Interviewer: The target is a DUF2312 domain-containing protein from Rhodobacterales: MSELSNTQKRELIYVSERIKEIAVEKARLEEIRDTLDAGTKDLTESERRQRIYAVERLRRLDDERVEALALRRSYLDDA

The starting nanobody, numbered sequentially, is: EVQLVESGGGLVQAGGFLRLSCELRGSKFKYHPMAWFRQAPGKEREFVAGMASNGGSVEFVKGRFTISRDNAKSTVYLQMSSLKPEDTAIYFCARALLSPNLRGESSYNYWGRGTQVTVSS

Designer: Every structure and effect here is predicted, and none is measured.

Interviewer: The binder's L97, in CDR3, rests against target E11, V15 and L71. How would you categorise L97→R: affinity-enhancing, affinity-reducing or affinity-neutral?

Designer: Affinity-reducing, by prediction. Arginine leaves those residues for target Y14, and the binder's K28 loses its hydrogen bond to target S74. A long, charged side chain probably fits poorly against valine and leucine.

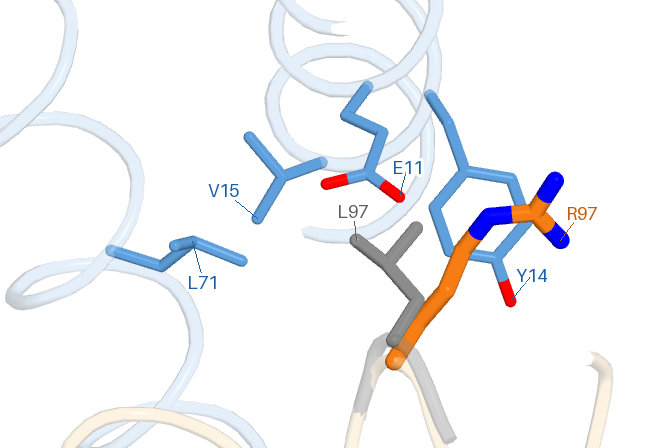
L97→R near target E11, Y14, V15 and L71, with the old side chain gray, the new one orange and target residues blue. Only one of the repeated predictions is pictured each time, with dashes for its possible hydrogen bonds; a bond that most other predictions lack is treated as absent in the text.

Interviewer: Binder R95, also in CDR3, forms a salt bridge with target E11. Is R95→Y tolerated?

Designer: No, predicted affinity drops sharply. The variant can't be placed on the target with confidence, so its contacts are uncertain, but losing the charge pair is a plausible cause.

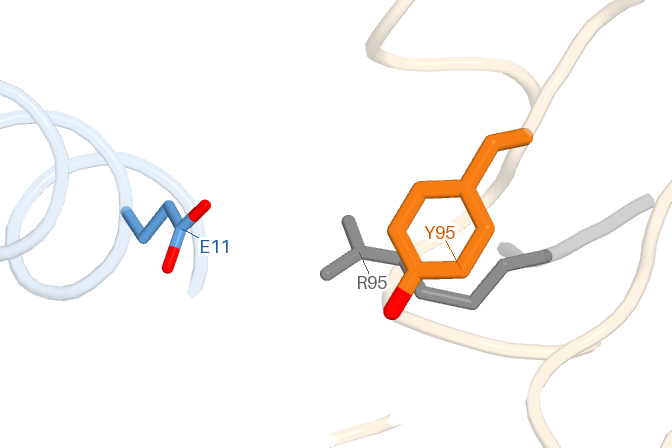
R95→Y with target E11.

Interviewer: In CDR1, binder K28 lies along target S74 and Y75, hydrogen-bonding to S74 and forming a salt bridge with D78. Is the K28→N variant a stronger binder?

Designer: No, it's predicted to be weaker. Asparagine only grazes those three residues, presumably lacking lysine's reach as well as its charge.

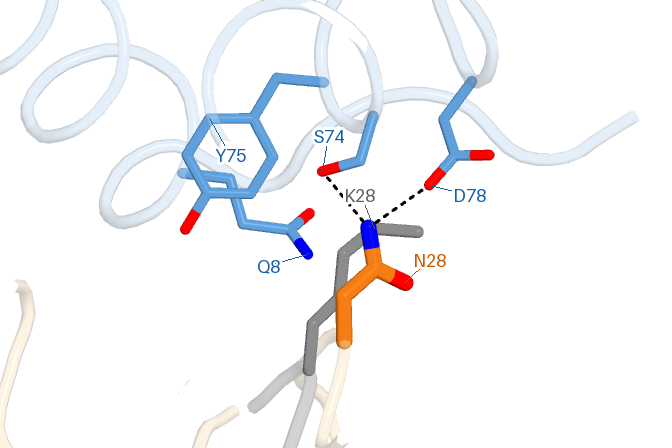
K28→N with target Q8, S74, Y75 and D78.

Interviewer: Binder P100, in CDR3, sits against target E64. What's P100→R likely to do to binding?

Designer: Likely enhance it, so this variant becomes the template. Arginine forms a salt bridge with target E64, hydrogen-bonds to Y14 and lies against R18, despite their shared charge. Those contacts may help, or the loop may simply benefit from losing proline's backbone constraint.

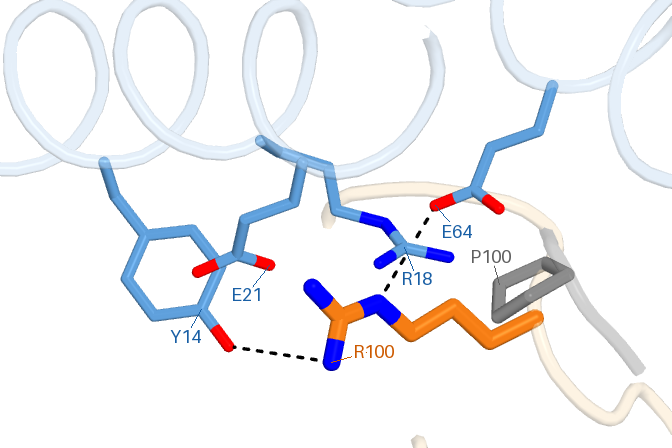
P100→R with target Y14, R18, E21 and E64.

Interviewer: Binder S57, in CDR2, has no lasting contact with the target. How would you categorise S57→T?

Designer: As affinity-reducing in the prediction. Threonine makes no lasting contact either, but binder P33 comes away from target E67. The effect seems indirect, and the contacts don't reveal how it arises.

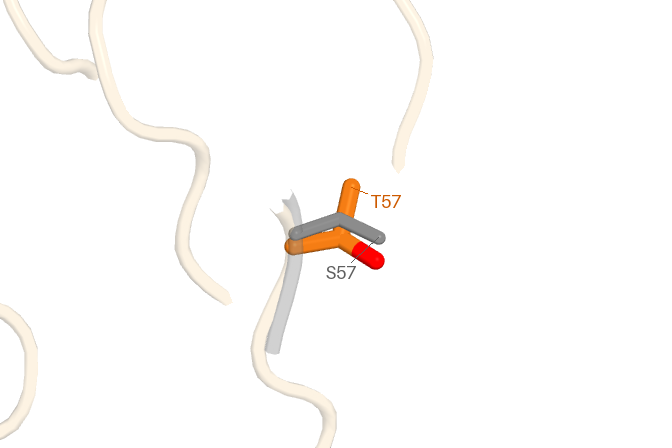
S57→T, with no target residue near enough to draw.

Interviewer: The template's R100 engages target Y14, R18 and E64. Is R100→G tolerated?

Designer: Yes, with predicted affinity about unchanged, and the template keeps arginine. Glycine merely brushes E64. Since two such different residues do about equally well, the earlier gain may owe more to removing proline than to arginine's contacts.

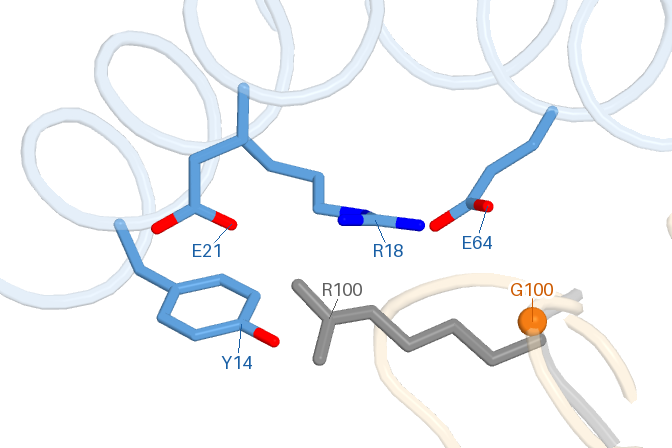
R100→G with target Y14, R18, E21 and E64.

Interviewer: Binder N109, in CDR3, makes only glancing contact with target E11. Does N109→D give a stronger binder?

Designer: Yes, it's predicted to be stronger, and D109 joins R100 in the template. Aspartate puts a negative charge near the negative E11, which would ordinarily repel, so the contacts don't explain the gain.

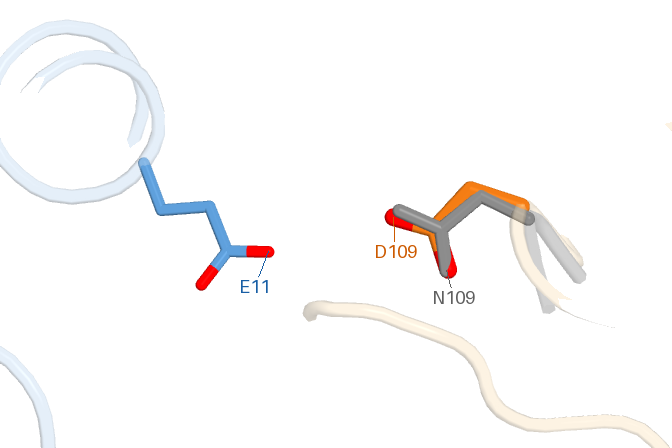
N109→D with target E11.

Interviewer: Back to binder K28, which meets target S74, Y75 and D78. What's K28→T likely to do?

Designer: Likely diminish binding a great deal. Threonine keeps just a faint touch on Y75. Target E67 also loses its contact with binder P33 and its backbone hydrogen bond with binder S53, suggesting that the lysine helps seat neighbouring parts of the interface.

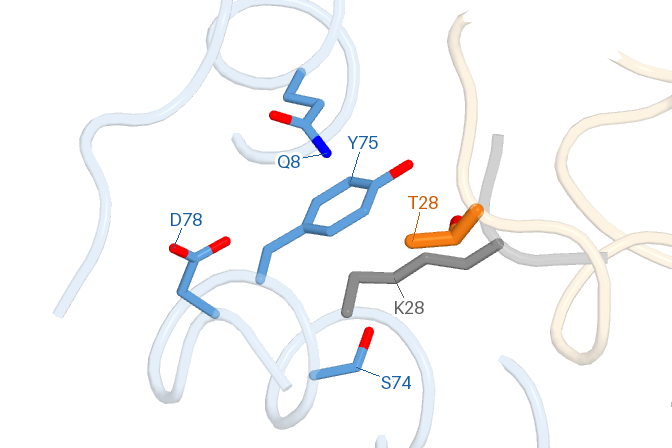
K28→T with target Q8, S74, Y75 and D78.

Interviewer: And how would you categorise K28→M, replacing that same lysine?

Designer: Strongly affinity-reducing, as modelled. Methionine rests on target S74 but makes neither the hydrogen bond nor the salt bridge, and the same two contacts with E67 disappear. It approaches lysine in length, so the charged tip probably matters along with the reach.

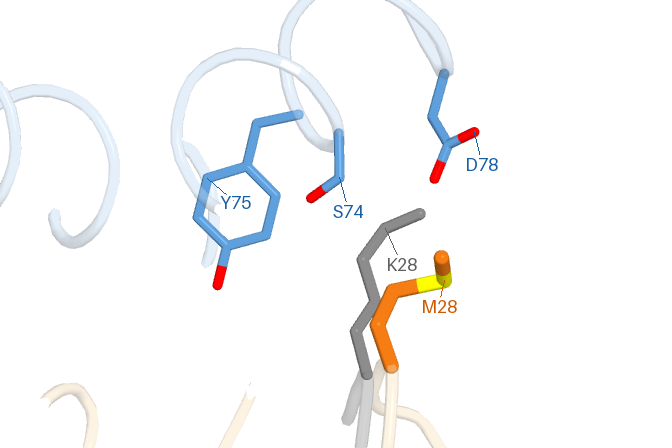
K28→M with target S74, Y75 and D78.

Interviewer: Binder Y31, in CDR1, covers target A70, L71 and S74. Is Y31→Q tolerated?

Designer: No, the computed loss of affinity is large. Glutamine reaches only L71, and again binder P33 and S53 lose those contacts with target E67. A flexible, polar side chain is probably a poor substitute for a broad ring on this largely nonpolar stretch of helix.

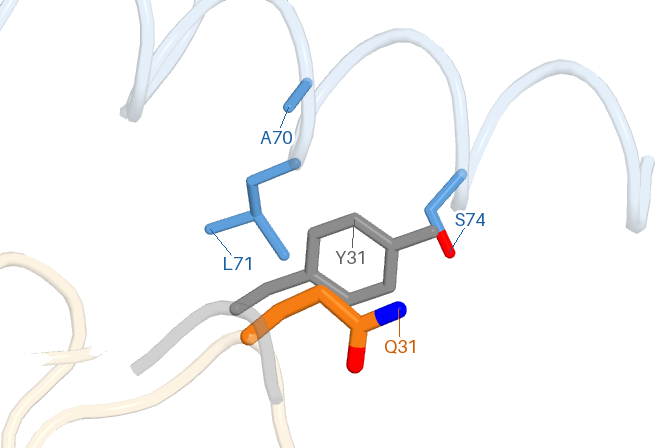
Y31→Q with target A70, L71 and S74.

Interviewer: In the current template, binder L97 touches target Y14 as well as E11, V15 and L71. Does L97→T bind more strongly?

Designer: No, it's expected to be much weaker. Threonine keeps E11 and Y14 but misses V15 and L71, and binder S53 loses its backbone hydrogen bond to target E67. Binder L98 picks up target Y14, and binder Y110 contacts and hydrogen-bonds to target T7, but these apparently can't replace the hydrophobic fit.

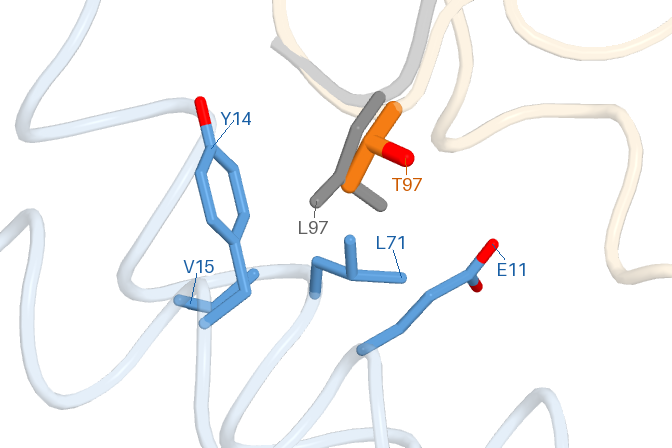
L97→T with target E11, Y14, V15 and L71.

Interviewer: What's R95→M likely to do, at the binder arginine that pairs with target E11?

Designer: Likely diminish binding severely. As with tyrosine, no reliable bound arrangement emerges, so the structural reading is tentative. Both an aromatic and a flexible neutral replacement fare badly, which points to the salt bridge as an anchor.

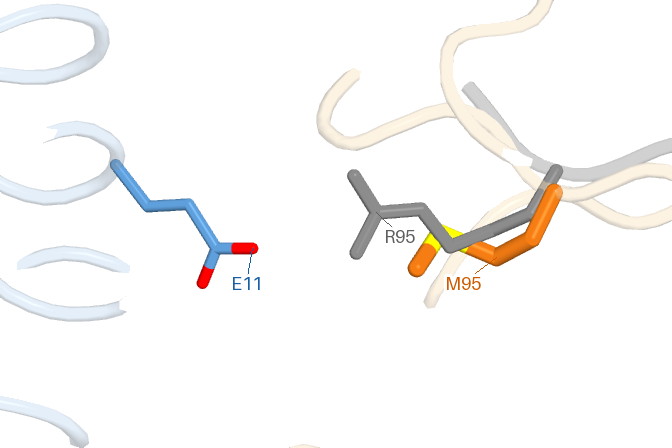
R95→M with target E11.

Interviewer: Binder L98, in CDR3, nestles among target R18, E64, E67 and A68. Which category does L98→F fall into?

Designer: Affinity-reducing, by a wide predicted margin. Phenylalanine keeps R18 and E64 and gains V15, but gives up E67 and A68, while binder R100 stops resting against target E64. The ring is probably too bulky or too flat to sit where leucine does.

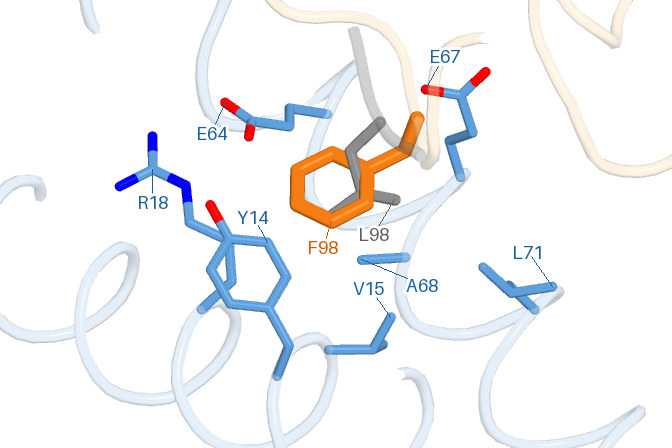
L98→F with target Y14, V15, R18, E64, E67, A68 and L71.

Interviewer: Returning to binder L97, against target E11, Y14, V15 and L71, is L97→P tolerated?

Designer: No, predicted affinity falls steeply. Proline retains only Y14, which binder L98 now touches too, and binder K28 loses its hydrogen bond to target S74. Proline may distort the loop, but all three replacements here give up V15 and L71, making that the likeliest shared cause.

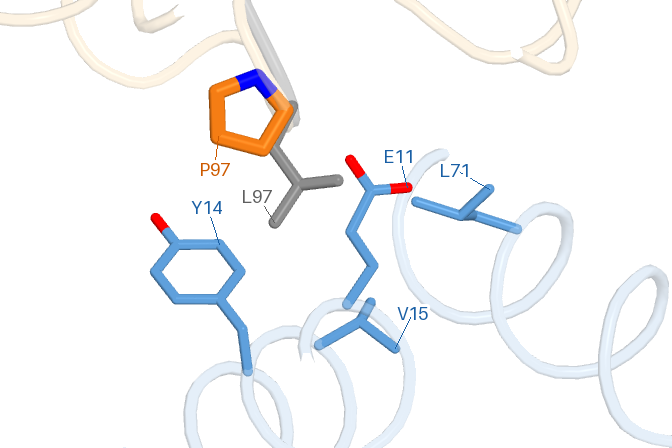
L97→P with target E11, Y14, V15 and L71.

Interviewer: Binder A52, in CDR2, just skims target E67. Is the A52→T variant stronger?

Designer: No, it's predicted to bind about as well, and alanine stays. Threonine's contact with E67 is equally faint, so there seems to be room for it but little to gain.

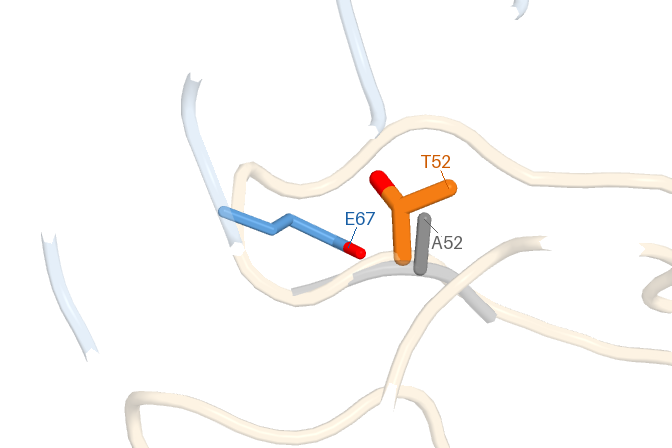
A52→T with target E67.

Interviewer: What's Y31→H likely to do, where the binder's tyrosine lies across target A70, L71 and S74?

Designer: Likely diminish binding, though less than glutamine does. Histidine touches all three residues, so the contacts alone don't explain the loss. Its smaller, more polar ring may cover them less effectively.

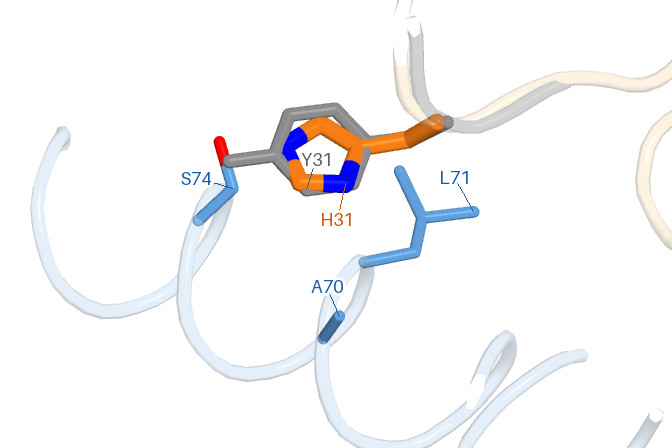
Y31→H with target A70, L71 and S74.

Interviewer: And how would you categorise Y31→T, at the same tyrosine?

Designer: Strongly affinity-reducing, by prediction. Threonine holds no stable contact with the target. Binder K28 shifts from target S74 to lie against D78, binder F29 meets target L71, and binder P33 leaves target E67. CDR1 seems to rearrange without a large side chain to prop it up.

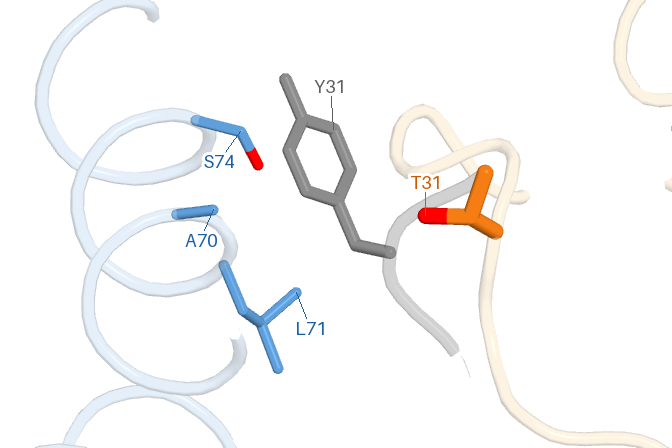
Y31→T with target A70, L71 and S74.

Interviewer: Which design comes out best overall?

Designer: The template carrying P100→R and N109→D. It's predicted to bind far better than the starting nanobody, with moderate confidence in the modelled interface.

Its sequence is: EVQLVESGGGLVQAGGFLRLSCELRGSKFKYHPMAWFRQAPGKEREFVAGMASNGGSVEFVKGRFTISRDNAKSTVYLQMSSLKPEDTAIYFCARALLSRNLRGESSYDYWGRGTQVTVSS

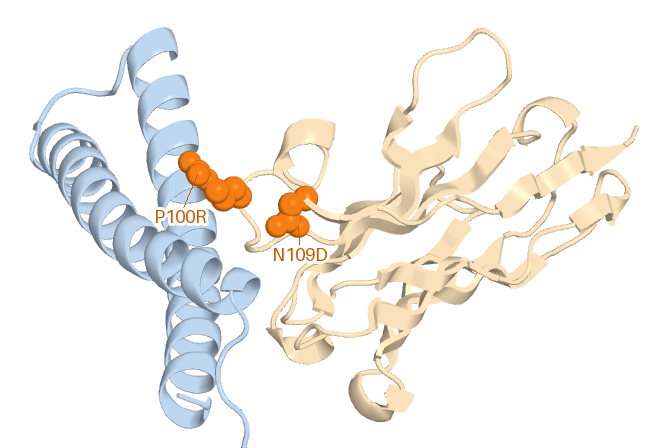
The final complex, target pale blue and binder pale orange, with the side chains that differ from the start as orange spheres.

Interviewer: So what does this target want from a binder?

Designer: The predictions favor long, positive side chains at binder positions 28 and 95, with lysine reaching target S74 and D78 and arginine pairing with target E11. They favor leucine at 97, against target V15 and L71, leucine at 98, against target E67 and A68, and tyrosine's broad ring at 31, across target A70, L71 and S74.

Binder S53 and S99 hydrogen-bond to target E67, and binder H32 and P33 rest on target L71 and E67 respectively, though none of the four is varied. At binder position 100, arginine or glycine is preferred to proline, and arginine's salt bridge with target E64 doesn't persist in the final model. Aspartate at 109 and serine at 57 are favored for unclear reasons, while 52 accepts alanine or threonine.

The changes the predictions disfavor are neutralising 28 or 95, shrinking 31, putting a short or charged residue at 97, and placing a bulky ring at 98.